# Substitutions in an antibody Fv against an exonuclease domain-containing protein

The target is an exonuclease domain-containing protein from Candidatus Absconditabacteria.

Target sequence: MIVVDIEATGLDPQTCSILSIGAISLNKPEKTFYGECKIWDGANYTQEALDINGFSIEEITDNSKQSEIKLMKKFLSWLEQFDEKIIAGQHPHALDVPIMKEACKRGGINYPLTQKTVDLHACFYYYLISNGEDIPIKEDGNSDISLDSIATYFNLGEEPQPHNALTGAKYEAECFSRIFYGKNLLPEFS

Starting Fv, numbered sequentially along each chain: VH: QVQLVQSGAEVKKPGSSVKVSCKASGGNFNFQKFSWVRQAPGQGLEWMGGIDPFKGKTNYAQKFQGRVTITADESTSTAYMELSSLRSEDTAVYYCARHIMTYIRRRRTWLPTLKIWGQGTTVTVSS VL: QSALTQPASVSASPGQSITISCTGTSSDVGSLKYLSWYQQHPGKAPKLLIFDVSKRPSGVSHRFSGSKSGNTASLTISGLQAEDEADYYCASNAENVIAVFGTGTKVTVL

The predicted pose of the binder on its target:
Amino acid sequence: MIVVDIEATGLDPQTCSILSIGAISLNKPEKTFYGECKIWDGANYTQEALDINGFSIEEITDNSKQSEIKLMKKFLSWLEQFDEKIIAGQHPHALDVPIMKEACKRGGINYPLTQKTVDLHACFYYYLISNGEDIPIKEDGNSDISLDSIATYFNLGEEPQPHNALTGAKYEAECFSRIFYGKNLLPEFS
Amino acid sequence: QVQLVQSGAEVKKPGSSVKVSCKASGGNFNFQKFSWVRQAPGQGLEWMGGIDPFKGKTNYAQKFQGRVTITADESTSTAYMELSSLRSEDTAVYYCARHIMTYIRRRRTWLPTLKIWGQGTTVTVSS
Amino acid sequence: QSALTQPASVSASPGQSITISCTGTSSDVGSLKYLSWYQQHPGKAPKLLIFDVSKRPSGVSHRFSGSKSGNTASLTISGLQAEDEADYYCASNAENVIAVFGTGTKVTVL
């Protein structure tokens, strides 16, 4: 299982650009990936998105950085070392996978994986039920489960600001290990 | 779903020890936290101590410090409470309880409450 | 002596409302932010009734309500029914102590 976190310029896969990809293998956590890229020509971005991930306009338009498609090709090449390439993370079927698929489409290559993913939100929802814990629900009836609430449940500390894609992937991988195996995964979370 | 089943009633002599077990079923034992609470006949509830099995951390009420030992065995999903140097005043029903976590978004914290209780174990100390 | 003091007993007729007080010492004032209430019928384990001062767990009747003012928390039972006859305990978290229980209140339905 490969835990992936993407920093992007927005949430619309067709108009946003990937800024960075972080990944970690749950089974072999010493195997990590991190890469950054510049935005593609005509990509949308918002200052709100840049404030979250800590990139400046100068950084995302820096012509010395690799292209989005070159970053995607490096990530897909890194995945080839694994027999199991199931993507996991926070809502990866709704966010990370669509973004990567559109990036591949822009670059003229096929995205080789499917939308069959492992969702941290769904796993933690089940974890709470199986342990008899209360489900966090907002007043409007929507889920109040977030990476922050999951990490707080396991006493992992607050994710450092600004968000880094590899740090995010590691945070999520630690949560998965606690949910699935009841074990600490990474030394920084012991 | 999550249930706590305690060991049976015990009759003990003064000066001896008792070890009460609390087997948890359902959920992931390693991240569950447990408390021990006793109630003497006709008296109120008294918290004795608790354990976090994942961190191996125990906390004891000052009154019981030095006489109580709380442990957990992940392999059997069982928490234990041992009370030594028993006196007649230790005659009570002993409960284990599991901490149920409720997320409070405004505080960004999970509050523990004692929502799941074992059936209780009667310990009688008499000569 | 317990850091949380409750009246020993309260009684009222069916349909009336009662209030049970839980008073902390000055060292317990901050801990009352997490104050809970437990109901215990004879021979049974305690049941969580109220948590975080005023919140009801799922399945607890709206007849039970909690409040706090200063170092005193209150449990109110409205529309008193025969099955409400039980012992009631407040409890607070303190540093390194998960539950400091109050002295307990016996509710009698006349």
């Amino acid at each position: 299982m490969i835990v992936v976190d993407i920093e992007a310029t927005g949430l619309d896969p067709q108009t946003c650009s990937i800024l960075s990809i972080g990944a970690i293998s749950l089974n072999k956590p010493e195997k990590t990936f991190y890469g950054e890229c510049k935005i593609w020509d005509g990509a949308n971005y918002t200052q709100e998105a840049l404030d979250i991930n800590g990139f400046s306009i100068e950084e995302i338009t820096d012509n010395s950085k690799q292209s989005e498609i070159k970053l995607m090709k490096k990530f897909l090449s890194w995945l080839e070392q694994f027999d199991e390439k199931i993507i996991a993370g926070q809502h990866p079927h709704a966010l990370d996978v669509p973004i990567m698929k559109e990036a591949c489409k822009r670059g003229g290559i096929n995205y080789p994986l499917t939308q069959k993913t492992v969702d941290l939100h769904a796993c933690f929802y089940y974890y709470l039920i199986s342990n008899g814990e209360d489900i966090p629900i907002k007043e409007d009836g929507n889920s109040d489960i977030s990476l922050d609430s999951i990490a707080t449940y396991f006493n992992l500390g607050e994710e450092p600001q600004p968000h880094n894609a590899l740090t995010g992937a590691k945070y999520e991988a630690e949560c998965f290990s606690r949910i699935f195996y009841g074990k600490n995964l990474l030394p920084e979370f012991s | 779903q999550v249930q706590l089943v305690q060991s049976g009633a015990e009759v003990k002599k003064p000066g001896s020890s008792v070890k009460v077990s609390c087997k948890a079923s359902g959920g992931n034992f390693n991240f569950q936290k447990f408390s021990w609470v006793r109630q003497a006949p006709g008296q109120g509830l008294e918290w004795m101590g608790g354990i976090d099995p994942f961190k191996g951390k125990t906390n004891y009420a000052q009154k019981f410090q030095g006489r109580v030992t709380i442990t957990a065995d992940e392999s059997t999903s069982t928490a234990y409470m041992e009370l030594s140097s028993l006196r007649s005043e230790d005659t009570a029903v002993y409960y284990c309880a599991r901490h149920i976590m409720t997320y409070i978004r405004r505080r960004r914290t999970w509050l523990p409450t004692l929502k799941i209780w074992g059936q209780g174990t009667t310990v009688t100390v008499s000569s | 002596q317990s850091a949380l003091t409750q009246p020993a007993s309260v009684s009222a007729s069916p349909g009336q409302s009662i209030t049970i007080s839980c008073t902390g010492t000055s060292s317990d004032v901050g801990s009352l932010k997490y104050l809970s209430w437990y109901q215990q019928h004879p021979g049974k384990a305690p049941k969580l009734l109220i948590f975080d001062v005023s919140k009801r767990p799922s399945g607890v009747s709206h007849r039970f309500s909690g409040s706090k003012s200063g170092n005193t928390a209150s449990l109110t039972i409205s529309g008193l029914q025969a099955e409400d006859e039980a012992d009631y305990y407040c409890a607070s978290n303190a540093e390194n102590v998960i539950a400091v229980f109050g002295t307990g209140t016996k509710v009698t339905v006349l």

All structures and binding effects here are computed predictions, not measurements.

## H:p.Phe31Tyr + H:p.Tyr103Pro + H:p.Thr109Leu

Of the two, the starting parent and this variant, the parent is predicted to bind far better. (H: and L: mark the antibody's heavy and light chains; unprefixed residues are the target's.) In the parent, H:Phe31 of CDR-H1 rests against Phe154, Arg178 and Gly182, while in CDR-H3, H:Tyr103 covers Pro136 and Ser149 and H:Thr109 grazes Thr152. The variant cannot be placed reliably. Proline removes an aromatic ring and constrains the backbone, making it one plausible culprit.

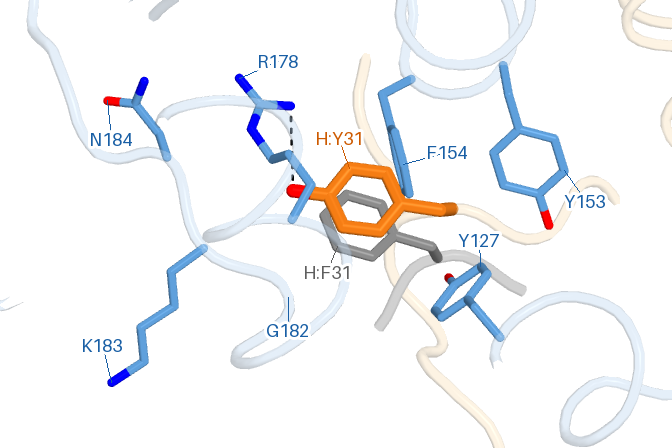
H:p.Phe31Tyr beside Phe154, Arg178 and Gly182, with the old side chain gray, the new one orange and target residues blue. Dashes in these pictures mark polar contacts in a single prediction; the discussion ignores those that don't recur across predictions.

## H:p.Phe31Ile + H:p.Gln32Lys + H:p.Trp110Tyr

This form of the Fv is modelled to grip the target far less tightly. The parent's H:Trp110, in CDR-H3, lies against Phe124, Leu128, Pro136, Thr152 and Tyr153 and hydrogen-bonds to the Ser149 backbone. Tyrosine may be too small to span that largely hydrophobic patch. However, no dependable pose emerges, and the two CDR-H1 substitutions could also contribute.

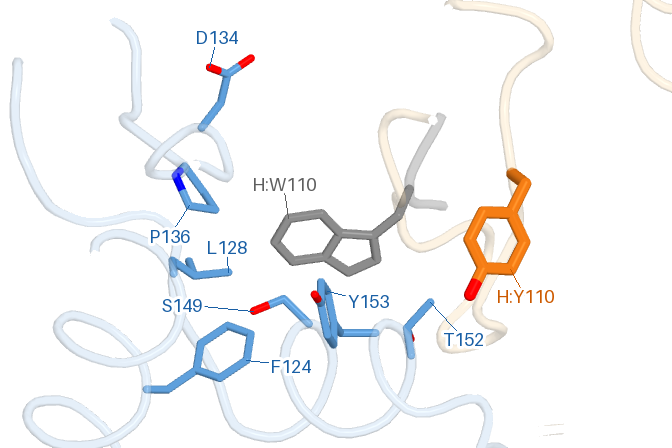
H:p.Trp110Tyr, overlaid on the parent's pose, among Phe124, Pro136 and Tyr153.

## H:p.Phe31Met + H:p.His99Leu + H:p.Met101Lys

This variant is predicted to show much stronger binding, and it becomes the parent. Flexible H:Met31 keeps the phenylalanine's packing partners. In CDR-H3, H:Leu99 gives up a marginal touch on Glu133. H:Lys101 retains the backbone bond to Glu133 and the packing on Tyr153, and adds a hydrogen bond to the Tyr153 backbone, which methionine's side chain cannot donate. H:Ile100 now packs against Glu133, although the H:Arg98–Glu133 salt bridge and H:Thr102–Asp134 bond disappear. The lysine may help, but no single substitution can take the credit.

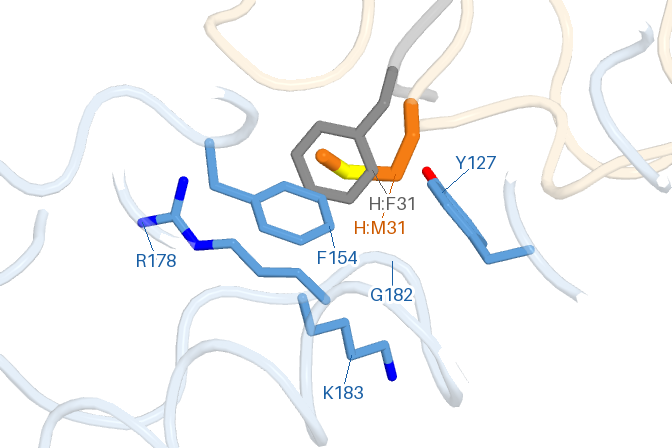
H:p.Phe31Met beside Phe154, Arg178 and Gly182.

## H:p.Gly26Leu + H:p.Ile100Pro

Between parent and variant, the parent is by far the better predicted binder. Its H:Gly26 only brushes Ser130, and H:Ile100 leans on Glu133. With no trustworthy model of the variant complex, I can only suspect that replacing glycine and introducing proline restricts the shapes of CDR-H1 and CDR-H3.

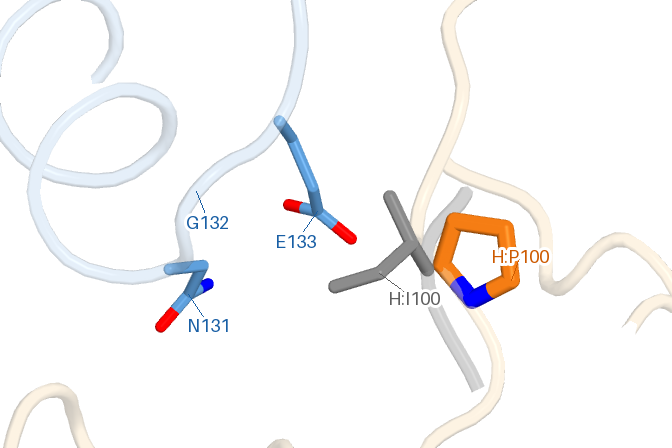
H:p.Ile100Pro, overlaid on the parent's pose, near Asn131, Gly132 and Glu133.

## H:p.Phe54Tyr + H:p.Ile100His + H:p.Lys101Tyr

This form is predicted to hold the target less tightly. In CDR-H2, H:Phe54 packs against Arg178 and the Gly182–Asn184 loop. Tyrosine adds hydrogen bonds to Arg178 and the Asn184 backbone but stops packing on Lys183 and Asn184. H:His100 bonds to Asp134 and the Gly132 backbone, while H:Tyr101 loses lysine's bond to the Tyr153 backbone. The added polar contacts may not repay the cost of shedding water.

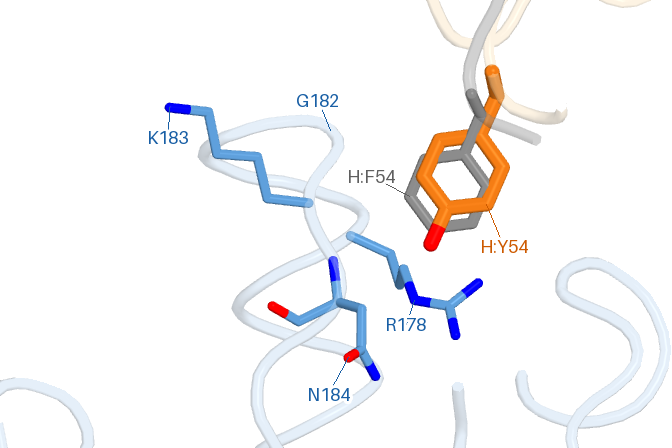
H:p.Phe54Tyr beside Arg178, Gly182, Lys183 and Asn184.

## H:p.Ile100Ser + H:p.Arg105Ser + L:p.Asn96Gly

Binding is expected to be on par with the parent, which stays. H:Ser100 hardly reaches Glu133, but H:Arg98 regains its salt bridge there. In CDR-H3, H:Ser105 trades arginine's salt bridge with Asp144 for a hydrogen bond and removes a positive charge near Lys138, so loss and relief may cancel. The CDR-L3 position makes no stable contact either way.

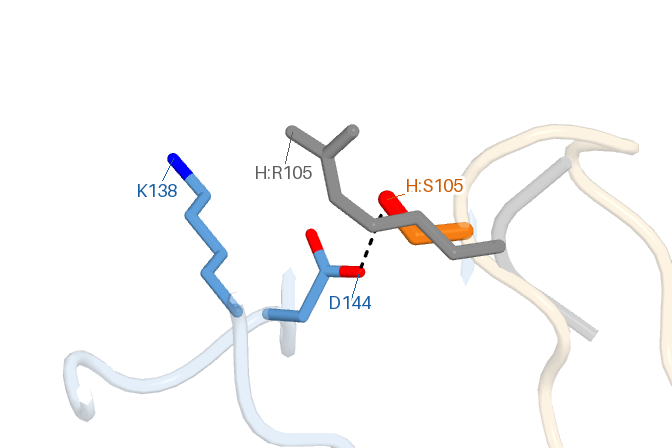
H:p.Arg105Ser near Lys138 and Asp144.

## H:p.Phe54Tyr + H:p.Arg98Glu + L:p.Ser58Thr

Of the two, the parent is predicted to be much the better binder. Its H:Arg98, at the base of CDR-H3, packs against Asn131 and bonds to its backbone; L:Ser58 has no lasting contact. The variant has no convincing pose. Since H:Tyr54 allowed one earlier, suspicion falls on glutamate, which cannot donate that bond and brings negative charge near Glu133.

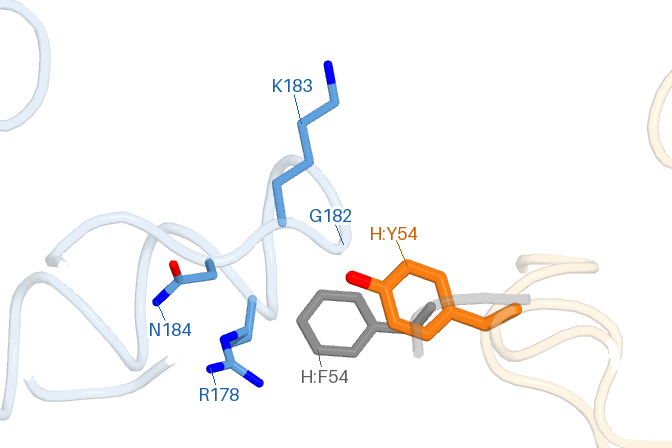
H:p.Phe54Tyr near Arg178 and the Gly182–Asn184 loop.

## H:p.Phe54Asp + H:p.Tyr103Gln

The computed grip of this form is far weaker. Two aromatic rings go together, one from the Arg178 patch and one from Pro136 and Ser149. Smaller polar side chains probably replace that flat packing surface poorly, though the pose is too uncertain to tell which loss matters more.

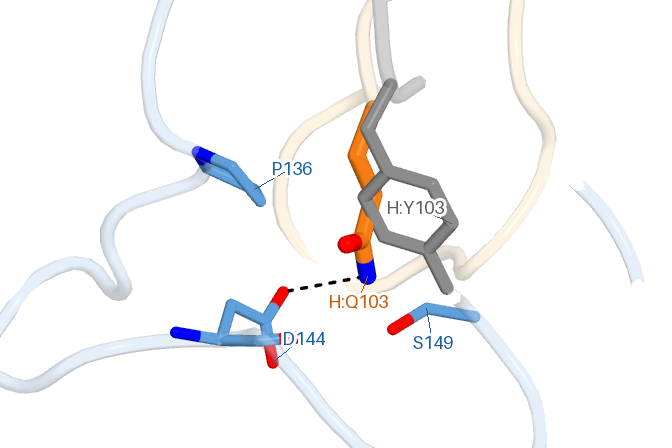
H:p.Tyr103Gln near Pro136, Asp144 and Ser149.

## H:p.Gly27Arg + H:p.Asn28Asp + H:p.Asn30Gln

This variant is expected to bind much more weakly than the parent. There, H:Gly27 makes a backbone-to-backbone bond with Ser130, H:Asn28 skims the surface around Asn131 and Arg178, and H:Asn30 bonds to the Gly182 backbone. Two new charges and a longer amide could upset this close approach of CDR-H1, but no reliable pose is available to check.

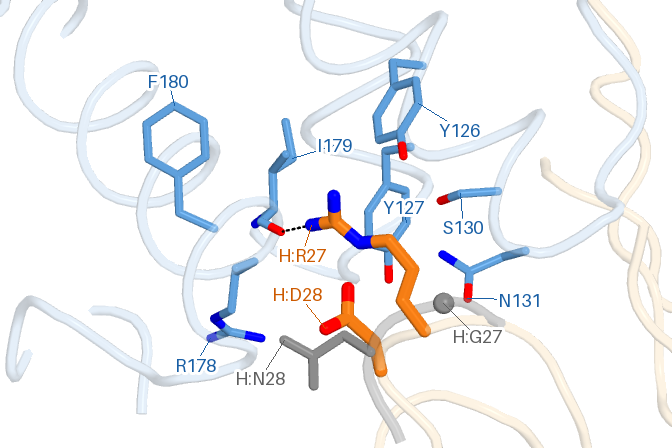
H:p.Asn28Asp and H:p.Gly27Arg near Tyr127, Ser130, Asn131 and Arg178.

## H:p.Gly26Ser + H:p.Phe54Ile + H:p.Arg98Ile

Prediction makes the parent far the better binder of the pair. Isoleucine offers neither the flat face of H:Phe54 against Arg178 nor the hydrogen bond of H:Arg98 to Asn131. Either loss could matter, as could replacing the glycine near Ser130; the variant's placement remains unresolved.

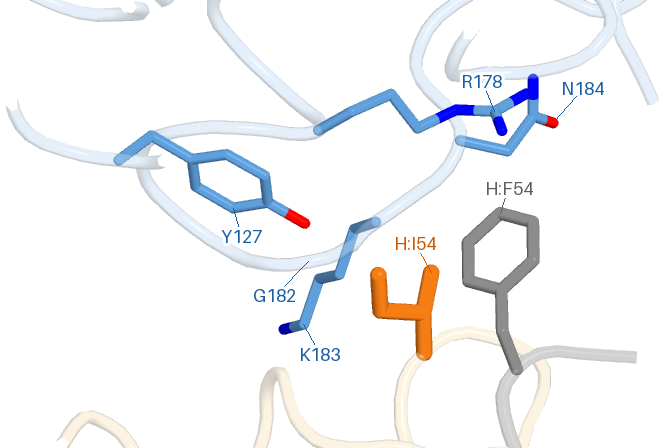
H:p.Phe54Ile near Arg178, Gly182 and Lys183.

## H:p.Tyr103Ile + H:p.Arg108Ser

This form is expected to grip much less tightly. H:Arg108 makes only glancing contact with Thr152, so losing the H:Tyr103 ring over Pro136 seems the likelier cause. Without a credible pose, though, I cannot exclude a role for the arginine in shaping CDR-H3.

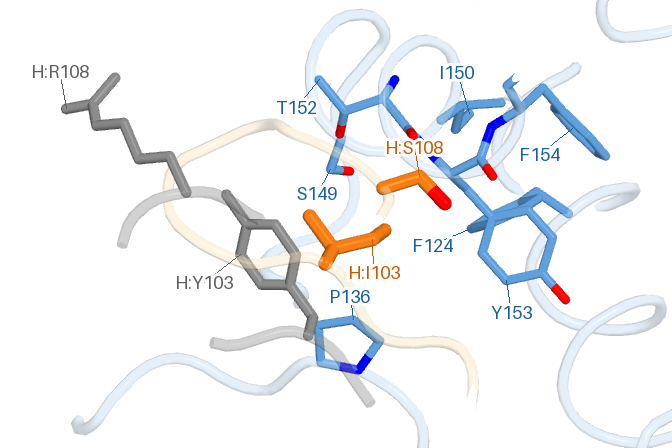
H:p.Arg108Ser and H:p.Tyr103Ile, overlaid on the parent's pose, near Pro136, Ser149 and Thr152.

## H:p.Gly27Ile + H:p.Tyr103His

Predicted binding is about level with the parent, which is retained. H:Ile27 exchanges the Ser130 backbone bond for one to Asn131 and packs against Tyr126, Tyr127 and Ser130, while H:Asn28 gains bonds to the Arg178 and Ile179 backbones. H:His103 loses Ser149 but still covers Pro136. Compared with proline, glutamine and isoleucine, this suggests that an aromatic ring matters here, although the CDR-H1 gains could mask a cost.

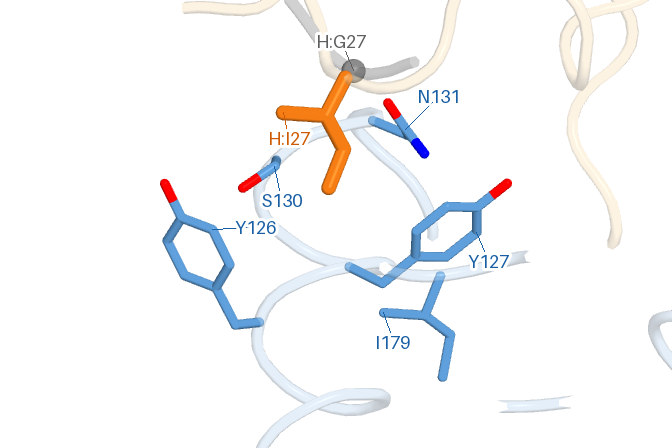
H:p.Gly27Ile beside Tyr126, Tyr127, Ser130 and Asn131.

## H:p.Ile100Leu + H:p.Lys101Leu + H:p.Arg105Gln

Neither parent nor variant is clearly the better predicted binder, so the parent stays. H:Leu100 packs on Glu133 as isoleucine does. H:Leu101 keeps the Glu133 backbone bond and Tyr153 packing but loses the Tyr153 hydrogen bond. H:Gln105 sheds both the Asp144 salt bridge and the proximity of like charges at Lys138. Neither positive charge appears indispensable.

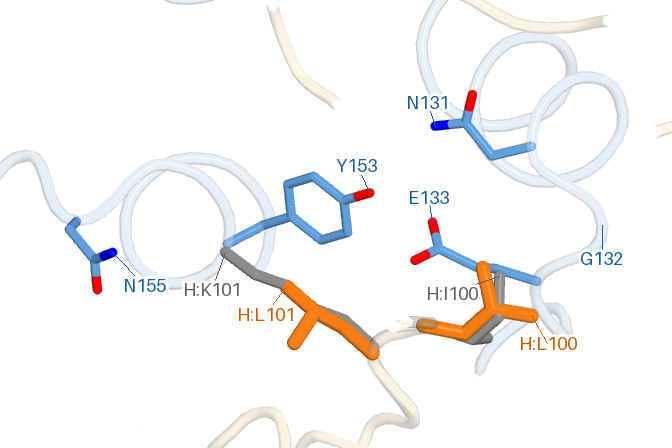
H:p.Lys101Leu and H:p.Ile100Leu near Glu133 and Tyr153.

## H:p.Phe54Asp + H:p.Lys101Arg

This form is modelled to hold the target far less tightly. H:Arg101 looks well accommodated, with a salt bridge to Glu133 and hydrogen bonds to Tyr153 and the Asp134 backbone. But H:Asp54 makes no persistent contact, and nearby the H:Asn30–Gly182 bond and H:Met31–Phe154 packing are lost. I infer that the phenylalanine helps seat this whole side of the interface.

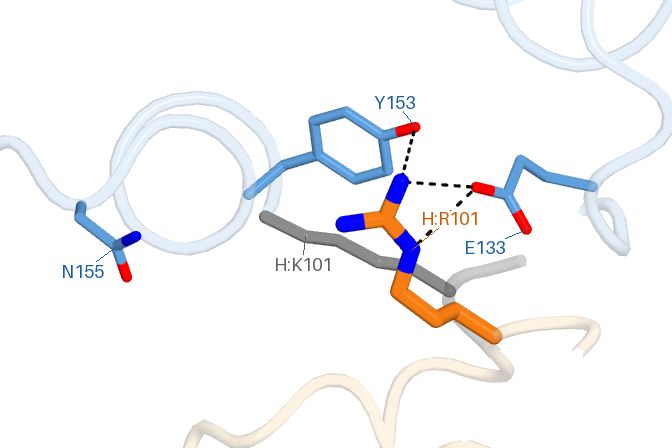
H:p.Lys101Arg beside Glu133, Tyr153 and Asn155.

## H:p.Gly27Gln + H:p.Ile100Arg + H:p.Trp110His

The variant is predicted to show much weaker binding. The parent's H:Trp110 fills the patch between Phe124, Pro136 and Tyr153 and bonds to Thr152 and the Ser149 backbone. Histidine can hydrogen-bond but offers much less hydrophobic surface. No well-defined pose results, so the longer side chains near Ser130 and Glu133 remain suspects too.

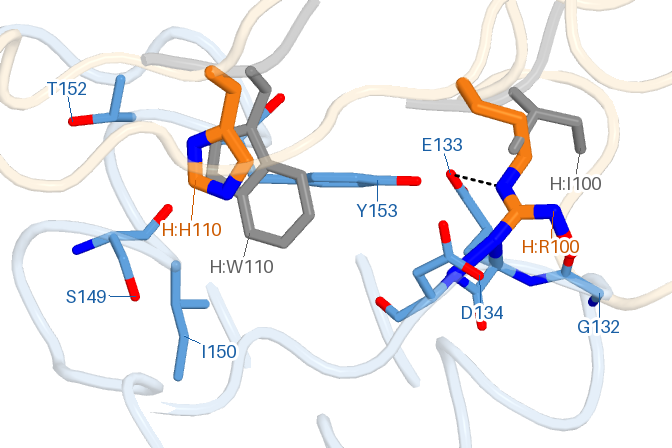
H:p.Trp110His and H:p.Ile100Arg near Glu133, Ser149, Thr152 and Tyr153.

## H:p.Gln32Phe + H:p.Ile100Ser

Of the two, the variant is the better predicted binder, and it becomes the parent. Where H:Gln32 scarcely touches Asn131, phenylalanine packs against Tyr127, Asn131 and Glu133, apparently filling an underused space. H:Ser100 swaps packing on Glu133 for a hydrogen bond, suiting that acidic residue. H:Asn28 gains bonds to Asn131, while H:Trp110 loses Leu128. Serine appeared earlier without a net gain, which points toward the phenylalanine or the pairing, though neither substitution is tested alone.

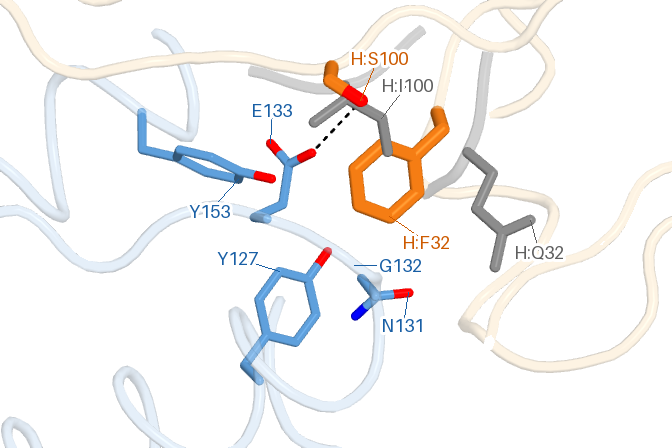
H:p.Gln32Phe and H:p.Ile100Ser beside Tyr127, Asn131 and Glu133.

## H:p.Lys57Thr + H:p.Ser100Ile + H:p.Lys101Met

This form is predicted to grip less tightly, so the parent stands. H:Lys57 in CDR-H2 has no regular contact, nor does threonine. The two reversions remove side-chain hydrogen bonds to Glu133 and the Tyr153 backbone, while H:Asn28 loosens on Asn131 and H:Met31 leaves Arg178. The polar pair seems preferable in this setting, although the earlier pair of leucines was tolerated.

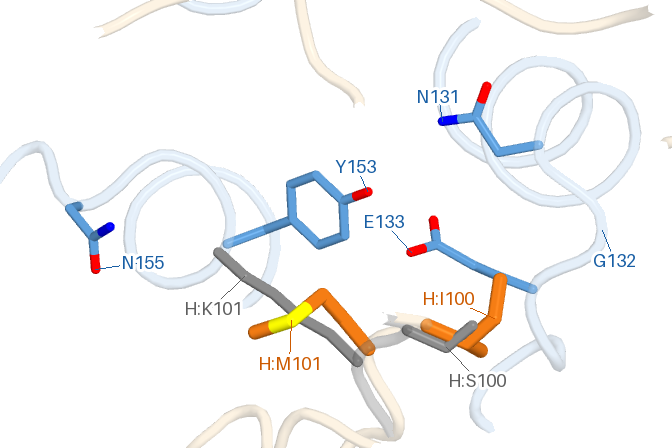
H:p.Lys101Met and H:p.Ser100Ile near Glu133 and Tyr153.

## What the predictions favor against this target

The best design carries H:p.Phe31Met + H:p.Gln32Phe + H:p.His99Leu + H:p.Ile100Ser + H:p.Met101Lys. It has a confidently modelled interface and is predicted to bind far better than the starting Fv.

Final Fv: VH: QVQLVQSGAEVKKPGSSVKVSCKASGGNFNMFKFSWVRQAPGQGLEWMGGIDPFKGKTNYAQKFQGRVTITADESTSTAYMELSSLRSEDTAVYYCARLSKTYIRRRRTWLPTLKIWGQGTTVTVSS VL: QSALTQPASVSASPGQSITISCTGTSSDVGSLKYLSWYQQHPGKAPKLLIFDVSKRPSGVSHRFSGSKSGNTASLTISGLQAEDEADYYCASNAENVIAVFGTGTKVTVL

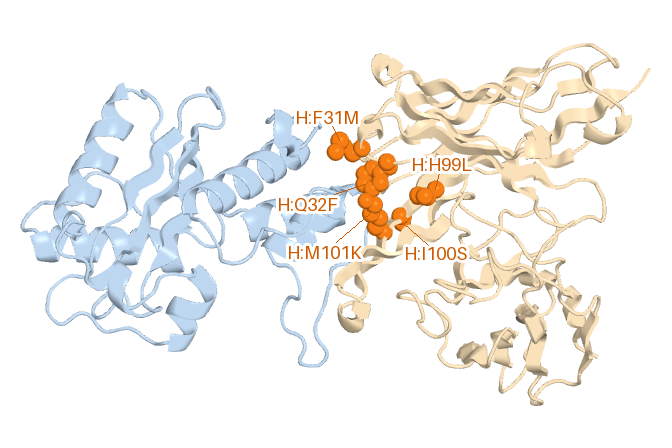
The final complex, with the target pale blue, the Fv pale orange and side chains that differ from the start as orange spheres.

The predictions favor heavy-chain aromatics at four sites: H:Trp110 between Phe124, Pro136 and Tyr153; H:Phe54 against Arg178 and the Gly182–Asn184 loop; tyrosine or histidine at H:103 over Pro136; and H:Phe32 against Tyr127 and Asn131. Flexible, hydrophobic H:Met31 suits the surface by Phe154.

Between these sites they favor hydrogen-bond donors: H:Asn28 and H:Arg98 for Asn131, H:Asn30 for the Gly182 backbone, H:Ser100 for Glu133 and H:Lys101 for the Tyr153 backbone. H:Arg98 and H:Lys115 also pair with acidic Glu133 and Asp134. H:105 tolerates neutral polar residues, and H:27 can take isoleucine.

They argue against shrinking H:Trp110, removing the ring at H:103, replacing H:Phe54, H:Arg98 or H:Gly26, and putting proline at H:100 or H:103. Because every variant combines substitutions, these attributions remain inferences. Extra hydrogen bonds elsewhere do not appear to make up for lost aromatic packing.